# Mutating a minibinder against an AbiEii/AbiGii family toxin

Our target is a nucleotidyl transferase of the AbiEii/AbiGii toxin family.

Target sequence: MLTQEEVKKYAHMRRLKLIDQIWKDYLQDLLLHLLYRKMPDMVFGGGTCIWKVFKGDRFSEDIDVYAVKIPEDLSVYLKKELILFGINCNLLKSKRTSNMLFLRLGISFPAHPREIILSIEMLTSPKSTKTEKRTLYSPYPDIPPIEMIVPTKEDMFTNKISAVYQRNRPRDVYDVALLLRLGTKIDMELIKRKFPKFSIESFEEKLWEKEGAWKSLEPLVVTKLPEFEEQVKYIISFFREN

Starting binder sequence: QEDFNPFSFKEQEAIIHRVGREAGLSPEEREALFDAYLQKSGPQRSRIMVRLDRLLNRGVPAAEILAELRRMLAQ

Predicted complex (target, then binder):
Amino acid sequence: MLTQEEVKKYAHMRRLKLIDQIWKDYLQDLLLHLLYRKMPDMVFGGGTCIWKVFKGDRFSEDIDVYAVKIPEDLSVYLKKELILFGINCNLLKSKRTSNMLFLRLGISFPAHPREIILSIEMLTSPKSTKTEKRTLYSPYPDIPPIEMIVPTKEDMFTNKISAVYQRNRPRDVYDVALLLRLGTKIDMELIKRKFPKFSIESFEEKLWEKEGAWKSLEPLVVTKLPEFEEQVKYIISFFREN
Amino acid sequence: QEDFNPFSFKEQEAIIHRVGREAGLSPEEREALFDAYLQKSGPQRSRIMVRLDRLLNRGVPAAEILAELRRMLAQ
């Protein structure tokens, strides 16, 4: 595994400055490598997929995947593979049902003896209806390229529209704007099919409701956190142009 | 509609534990409640989370939210 000076050097390519985020980012790439060796057909999604695969600018911690079959021995496998890198992995929480697995890992090593907490969530029901193959080229040289299956940006975008309607979280406004900045095309036919009650007016109303805790995003964003009002207006301008 | 649960596992855990804590449940009772929740299907979990989040945002008393959660878990 990399030293602290090495990991800081390579994490600069992802614009990370906070050492806790740098170590988590390195460990995420390593865990994804190990997970895809075990489950080559899994779909890697969620905010961490935006961060790592689509080069988003909001740091995301958790690994969210869909797998048709969740291995019985996954935590044992991960512990064994991580020890080969000099990394100790403590299973802090494990929840398994017929349709999901959640793991909370306490990860430590000589350069970082205080446990780093990372979580892996696996579902057997897909959150995405459209996927594509991508290769993740880790900036960390000890991690090989990872062949992945990920949701399309358009599919992730429709999931974020759903989240805007269903919960009150400021990161949903941020991620909708982020996906548009990353070149996501608005597919109004898909949106209306998935959300028959969608309208630009109702969506804007929901976006404006999310202002609470906007500043809490600041340490996660590797760029400058834009003003909330600016982001809502930016989002709506794209819907009205289409 | 496809089954989308917009809440992460951590958010689902936090919501169940918040409802239980504010209603006076012990940590062990809250964990049991969360375990019962996790036995539900993906669509059922999504409906529960959306419902609880709305009730919490409206400031509904925790005892009423807990009763609603238990009703949904019994379905």

Structures and outcomes here are computed, not measured, with each mutation's effect inferred from how a model rates the interface.

## The N-terminal loop and first helix

We begin with F4E+N5Y+E11W+V50N, and predicted affinity decreases sharply. In the starting binder, F4 rests against target K127 and N159, N5 grazes K127, and V50 meets target Q166. Binder E11, in the first helix, forms salt bridges with a cluster of target arginines: R167, R169 and R171. The mutant cannot be placed reliably, so we cannot read its contacts or blame any one mutation. The starting design remains the running best.

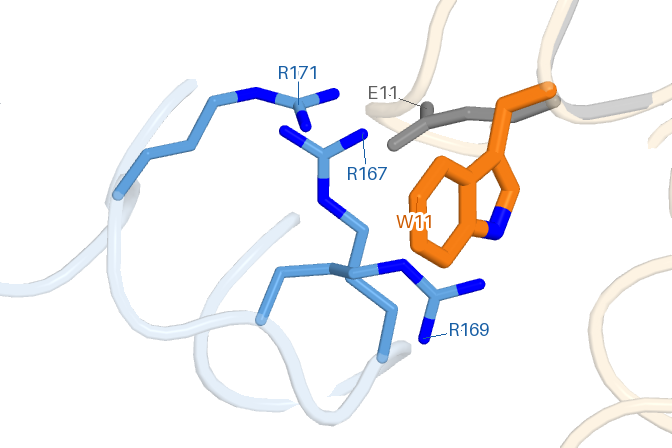
E11W, overlaid on the earlier pose, with the old side chain gray, the new one orange and target R167, R169 and R171 blue. In every panel, a dashed line is a polar contact in that particular model; the text follows the consensus of the predictions, so the two can differ.

Next, E13K+V50W is expected to reduce affinity greatly. Binder E13 ordinarily pairs with target K93 and R104, so a lysine there may be repelled, while tryptophan in the third helix may crowd target Q166. With no dependable pose, both remain guesses.

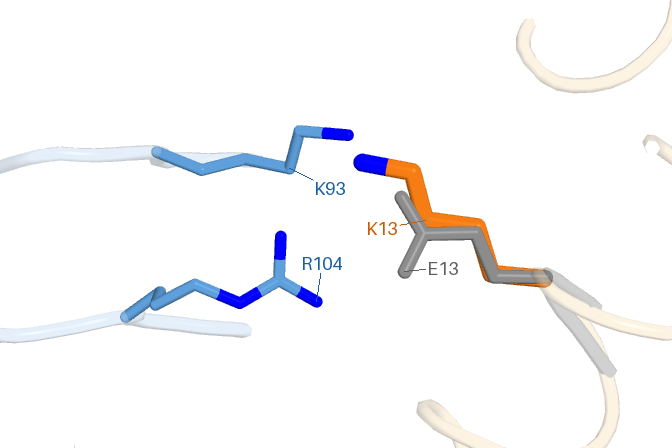
E13K, overlaid on the earlier pose, beside target K93 and R104.

E11D, on its own, is predicted to be tolerated. The shorter acid still pairs with target R167 and R171 but no longer with R169, suggesting that this bridge is dispensable. With nothing gained, glutamate stays.

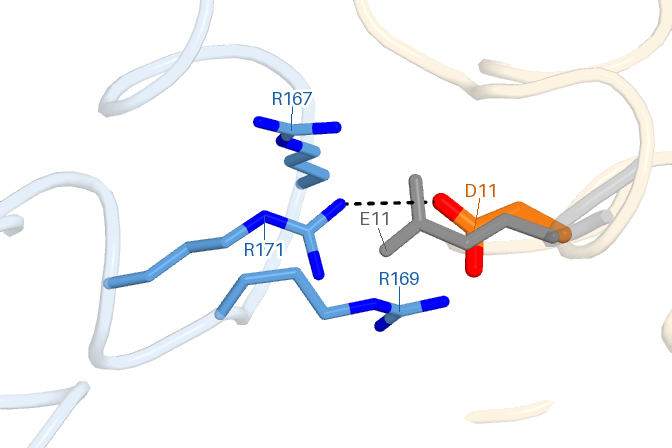
E11D with target R167, R169 and R171.

At the same position, E11Y is predicted to impair binding severely. Tyrosine lies against target R169 and the salt bridges disappear, while binder R45 picks up target T97. A plausible reading is that a bulky, rigid ring fits poorly among the arginines and has no charge to compensate.

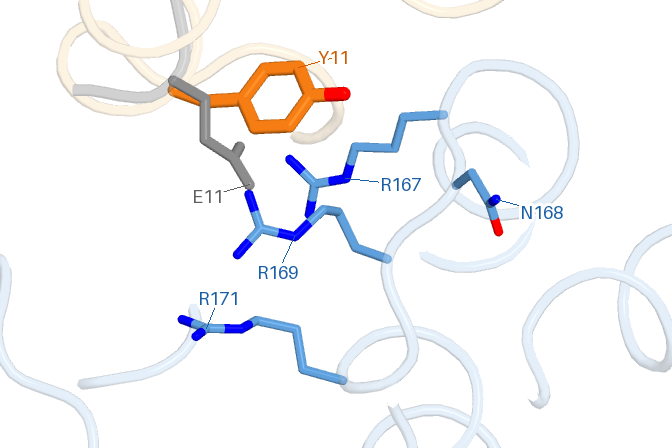
E11Y among target R167, N168, R169 and R171.

## The second helix and the start of the third

With L38E, predicted affinity is essentially unchanged. This second-helix position trades packing against target K95 for a salt bridge to it, but binder E31 and D35 lose their own bridges to that lysine. Other contacts shift too, including new hydrogen bonds to target N168. The added acid may simply displace its neighbors as the lysine's partner, and we keep leucine.

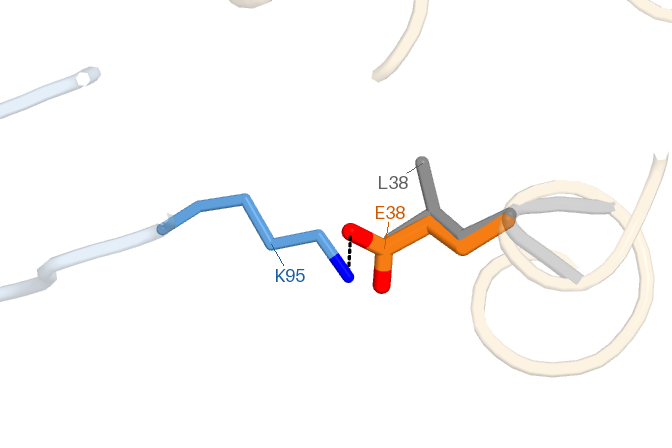
L38E and target K95, with the old binder overlaid on the new pose.

G42Q is predicted to improve binding. Early in the third helix, glycine brushes target N99, whereas glutamine brushes L123. Elsewhere, binder F4 gains target S162 and binder K40 makes a backbone hydrogen bond to N99, although binder K10 loses its bridge to target D62. Since glutamine itself touches so little, it may act by steadying the helix, which glycine does poorly. This mutant becomes the running best.

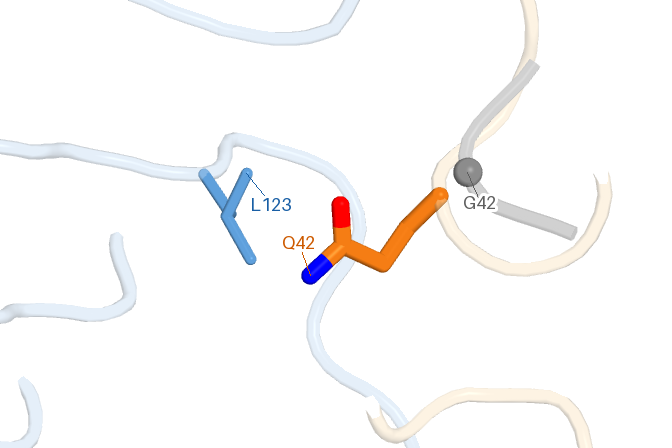
G42Q beside target L123.

## Around target Q166 and the arginine cluster

Now take F7N+E11V+Q39M+S46A, which is level with the running best by the score. Binder position 7 exchanges packing on target R167 for a hydrogen bond, position 39 stays against target T97, and position 46 loses a faint contact with target Q166. Notice that V11 gives up the arginine bridges and only skims R169. Meanwhile, binder K10 gains bridges to target E61 and D62, which may offset the loss. None of these mutations is kept.

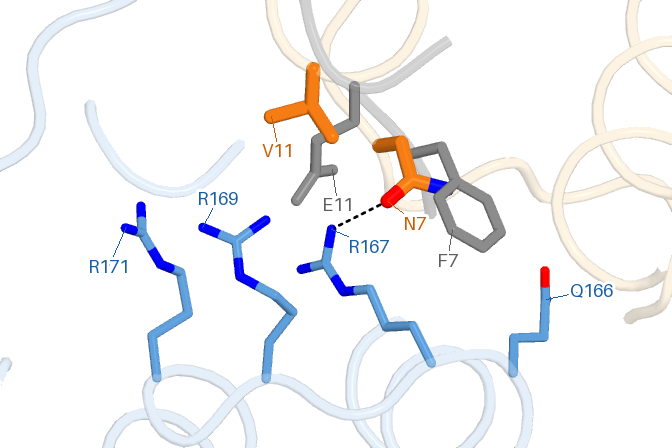
E11V and F7N with target Q166, R167, R169 and R171.

P6T+E11K is predicted to be highly damaging. Binder P6 nestles against target A163, Q166 and R167, with a backbone hydrogen bond to R167; threonine hardly reaches that arginine. Binder F4 also lets go of target N159 and S162, and K11 brings a positive charge near target R169. Repulsion and a loosened loop are both reasonable explanations, and this mutant cannot separate them.

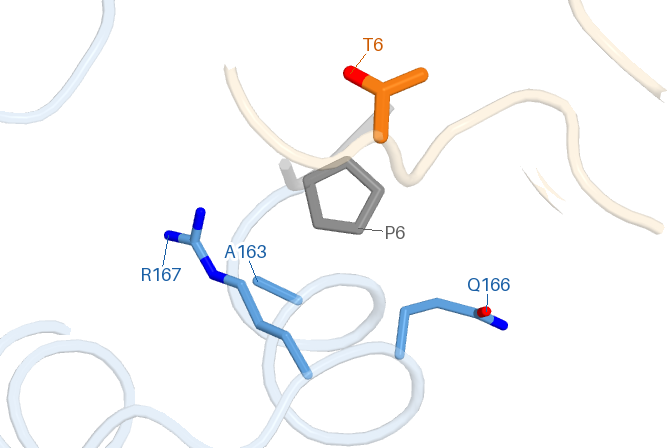
P6T beside target A163, Q166 and R167.

Predicted affinity increases with D53E. In the running best, this third-helix aspartate only grazes target Q166 and R167. Glutamate forms a salt bridge with target R169 and a hydrogen bond to the backbone of N168, probably because its extra methylene carries the same charge farther. We carry E53 forward alongside Q42.

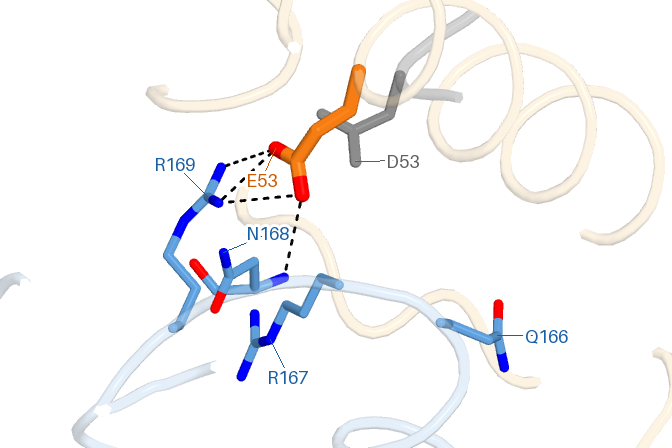
D53E with target Q166, R167, N168 and R169.

G20A+S46N leaves predicted affinity about where it is. Binder position 20, in the first helix, has no lasting contact with the target either way, and asparagine at 46 hydrogen-bonds to target Q166 just as serine does. The running best stands.

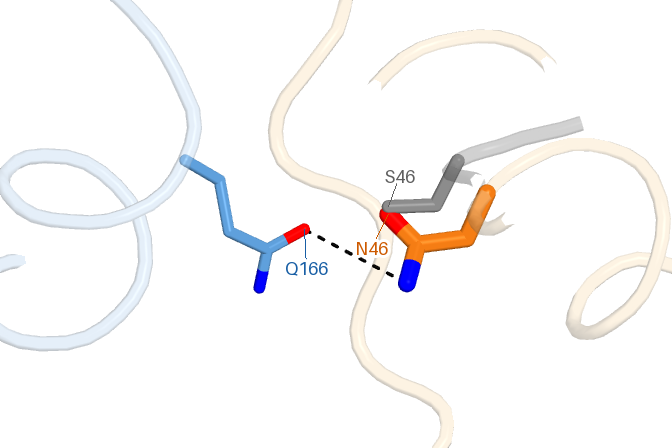
S46N beside target Q166.

## The N-terminal loop and the third helix

F4G+V19I is inferior by the score. Glycine removes the ring that lies on target N159 and S162, while binder position 19 stays clear of the target. The pose shifts: binder P6 loses packing on target A163 and R167, and binder Q42 leaves target L123, though binder F9 and K10 gain contacts with target E121 and D62. The ring may anchor the loop, but we have not seen F4G alone.

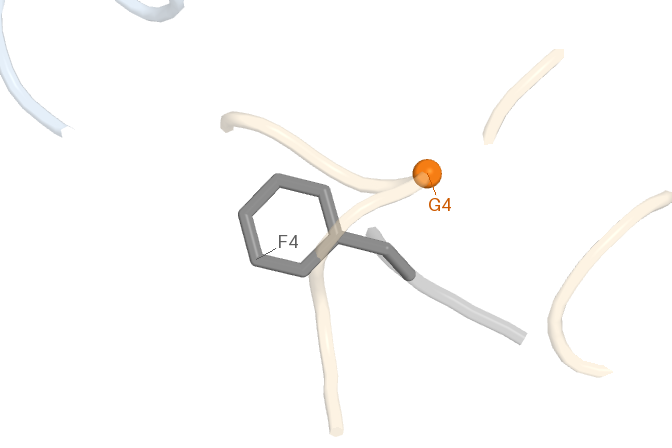
F4G, with the old binder overlaid on the new pose and no target residue near enough to draw.

N57E is expected to have little effect on affinity. Asparagine at this third-helix position has no stable target partner, and glutamate only just reaches target N168. Some added packing, of binder F7 on target Q166 and binder E11 on target R169, brings no clear benefit, so asparagine stays.

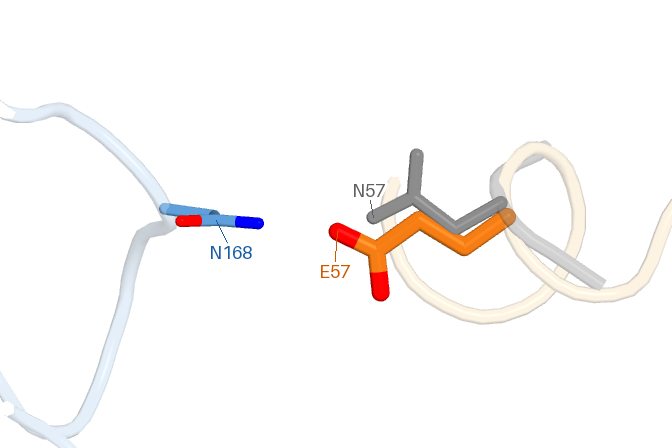
N57E near target N168.

What about E11M+R45V? It is predicted to be tolerated, without displacing the running best. Methionine replaces the salt bridges with packing along target R167, and valine drops the hydrogen bond from binder R45 to target N99. Binder F7, F9 and K10 gain packing as Q42 loses it. A flexible, uncharged chain can apparently sit beside the arginines, at least in this combination.

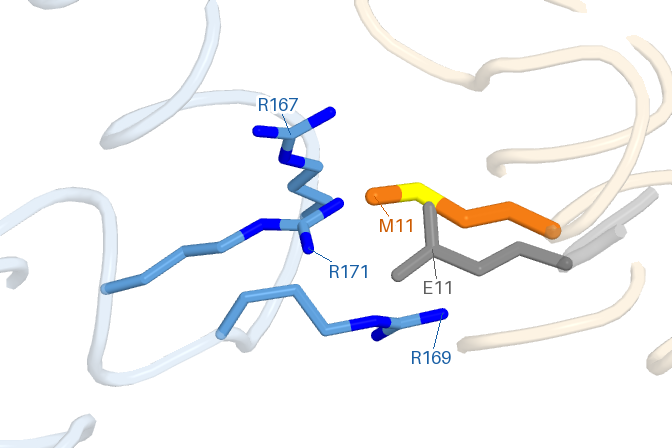
E11M with target R167, R169 and R171.

S46N, now alone, is predicted to be neutral. Both small polar side chains hydrogen-bond to target Q166, which probably makes them interchangeable here. Serine remains in the running best.

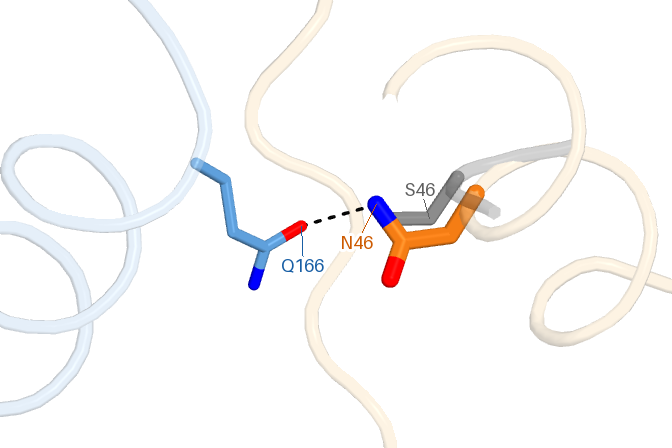
The single mutation S46N with target Q166.

F4Y+R45W is expected to enhance affinity. Binder Y4 keeps target N159, gives up S162 and gains a backbone hydrogen bond to Q166. Binder W45 replaces a hydrogen bond to target N99 with broad packing across N99, M100 and L123. Binder S41 also settles against N99, while Q42 leaves L123 and E53 loses its bond to the backbone of target N168. Either aromatic residue could be responsible, and both enter the running best.

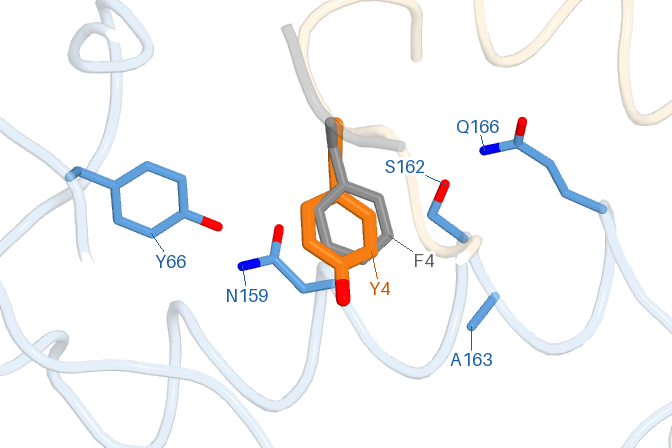
F4Y with target Y66, N159, S162, A163 and Q166.

H17D+Y37N+W45R+S46N is superior by the score. Binder positions 17 and 37, in the first and second helices, make no persistent target contact before or after. R45 trades the tryptophan's packing for its former hydrogen bond to target N99, and N46 turns a glancing contact with target Q166 into a hydrogen bond.

Farther away, binder Y4 gains target S162 and loses its bond to Q166, binder F9 moves from target K93 and K95 to L123, and binder K10 gains a backbone hydrogen bond to target E121. The contacts do not single out a cause, though tryptophan at 45 appears unnecessary in this setting. All four mutations are carried forward.

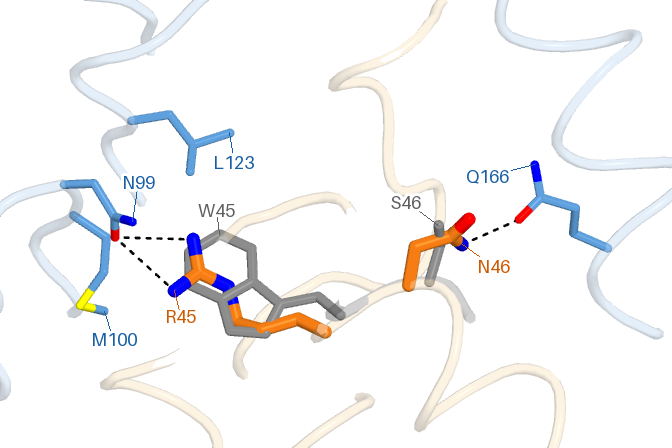
W45R and S46N with target N99, M100, L123 and Q166.

## The first helix at the arginine cluster

In this new background, E11D makes no appreciable difference to predicted affinity. As before, aspartate holds target R167 and R171 and releases R169, so that bridge again looks expendable. Glutamate is retained.

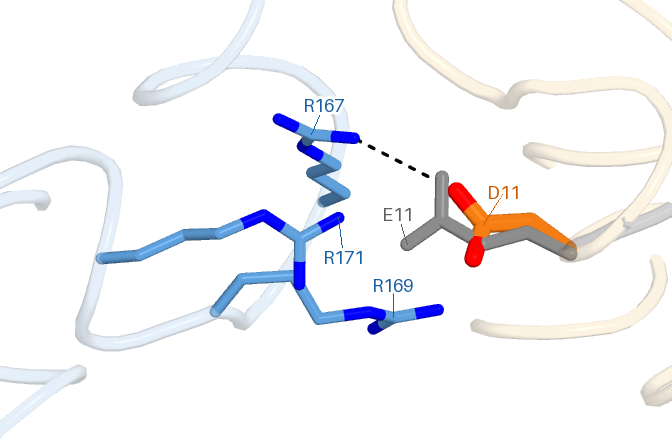
E11D beside target R167, R169 and R171.

## The whole interface

The best design overall is the starting binder with F4Y+H17D+Y37N+G42Q+S46N+D53E. Its modelled interface is confident, and its predicted affinity is far higher than at the start.

Final binder sequence: QEDYNPFSFKEQEAIIDRVGREAGLSPEEREALFDANLQKSQPQRNRIMVRLERLLNRGVPAAEILAELRRMLAQ

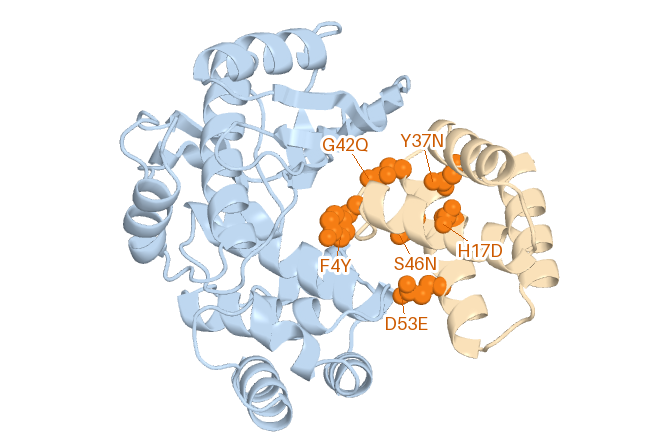
The final complex, with the target pale blue, the binder pale orange and side chains that differ from the start as orange spheres.

So what does this target want? In the binder's N-terminal loop, the predictions favor an aromatic ring at 4 against target N159 and S162, with P6 and F7 lying along target Q166 and R167. In the first helix, the favored design sets F9 against target M100, F102 and L123, and pairs K10 with target E61 and D62. Binder acids E13, E31 and D35 meet the target's basic patch of K93, K95 and R104, with binder L38 packed alongside. Positions 9, 10, 31 and 35 are never mutated, so their roles rest on modelled contacts alone.

At the target's arginine cluster, the predictions accept either acid at binder position 11, and valine or methionine in the combinations tried. Along the binder's third helix, they favor glutamine over glycine at 42 and glutamate over aspartate at 53, the two gains we can assign to single mutations. Binder position 45 accommodates arginine or tryptophan near target N99, and position 46 takes a small polar residue facing target Q166.

What the predictions most clearly disfavor is tyrosine at binder position 11. With less certainty, because these come with other mutations, they also argue against tryptophan or lysine there, reversing the charge at 13, replacing V50 with tryptophan or asparagine, and stripping the loop of its ring at 4 or its proline at 6.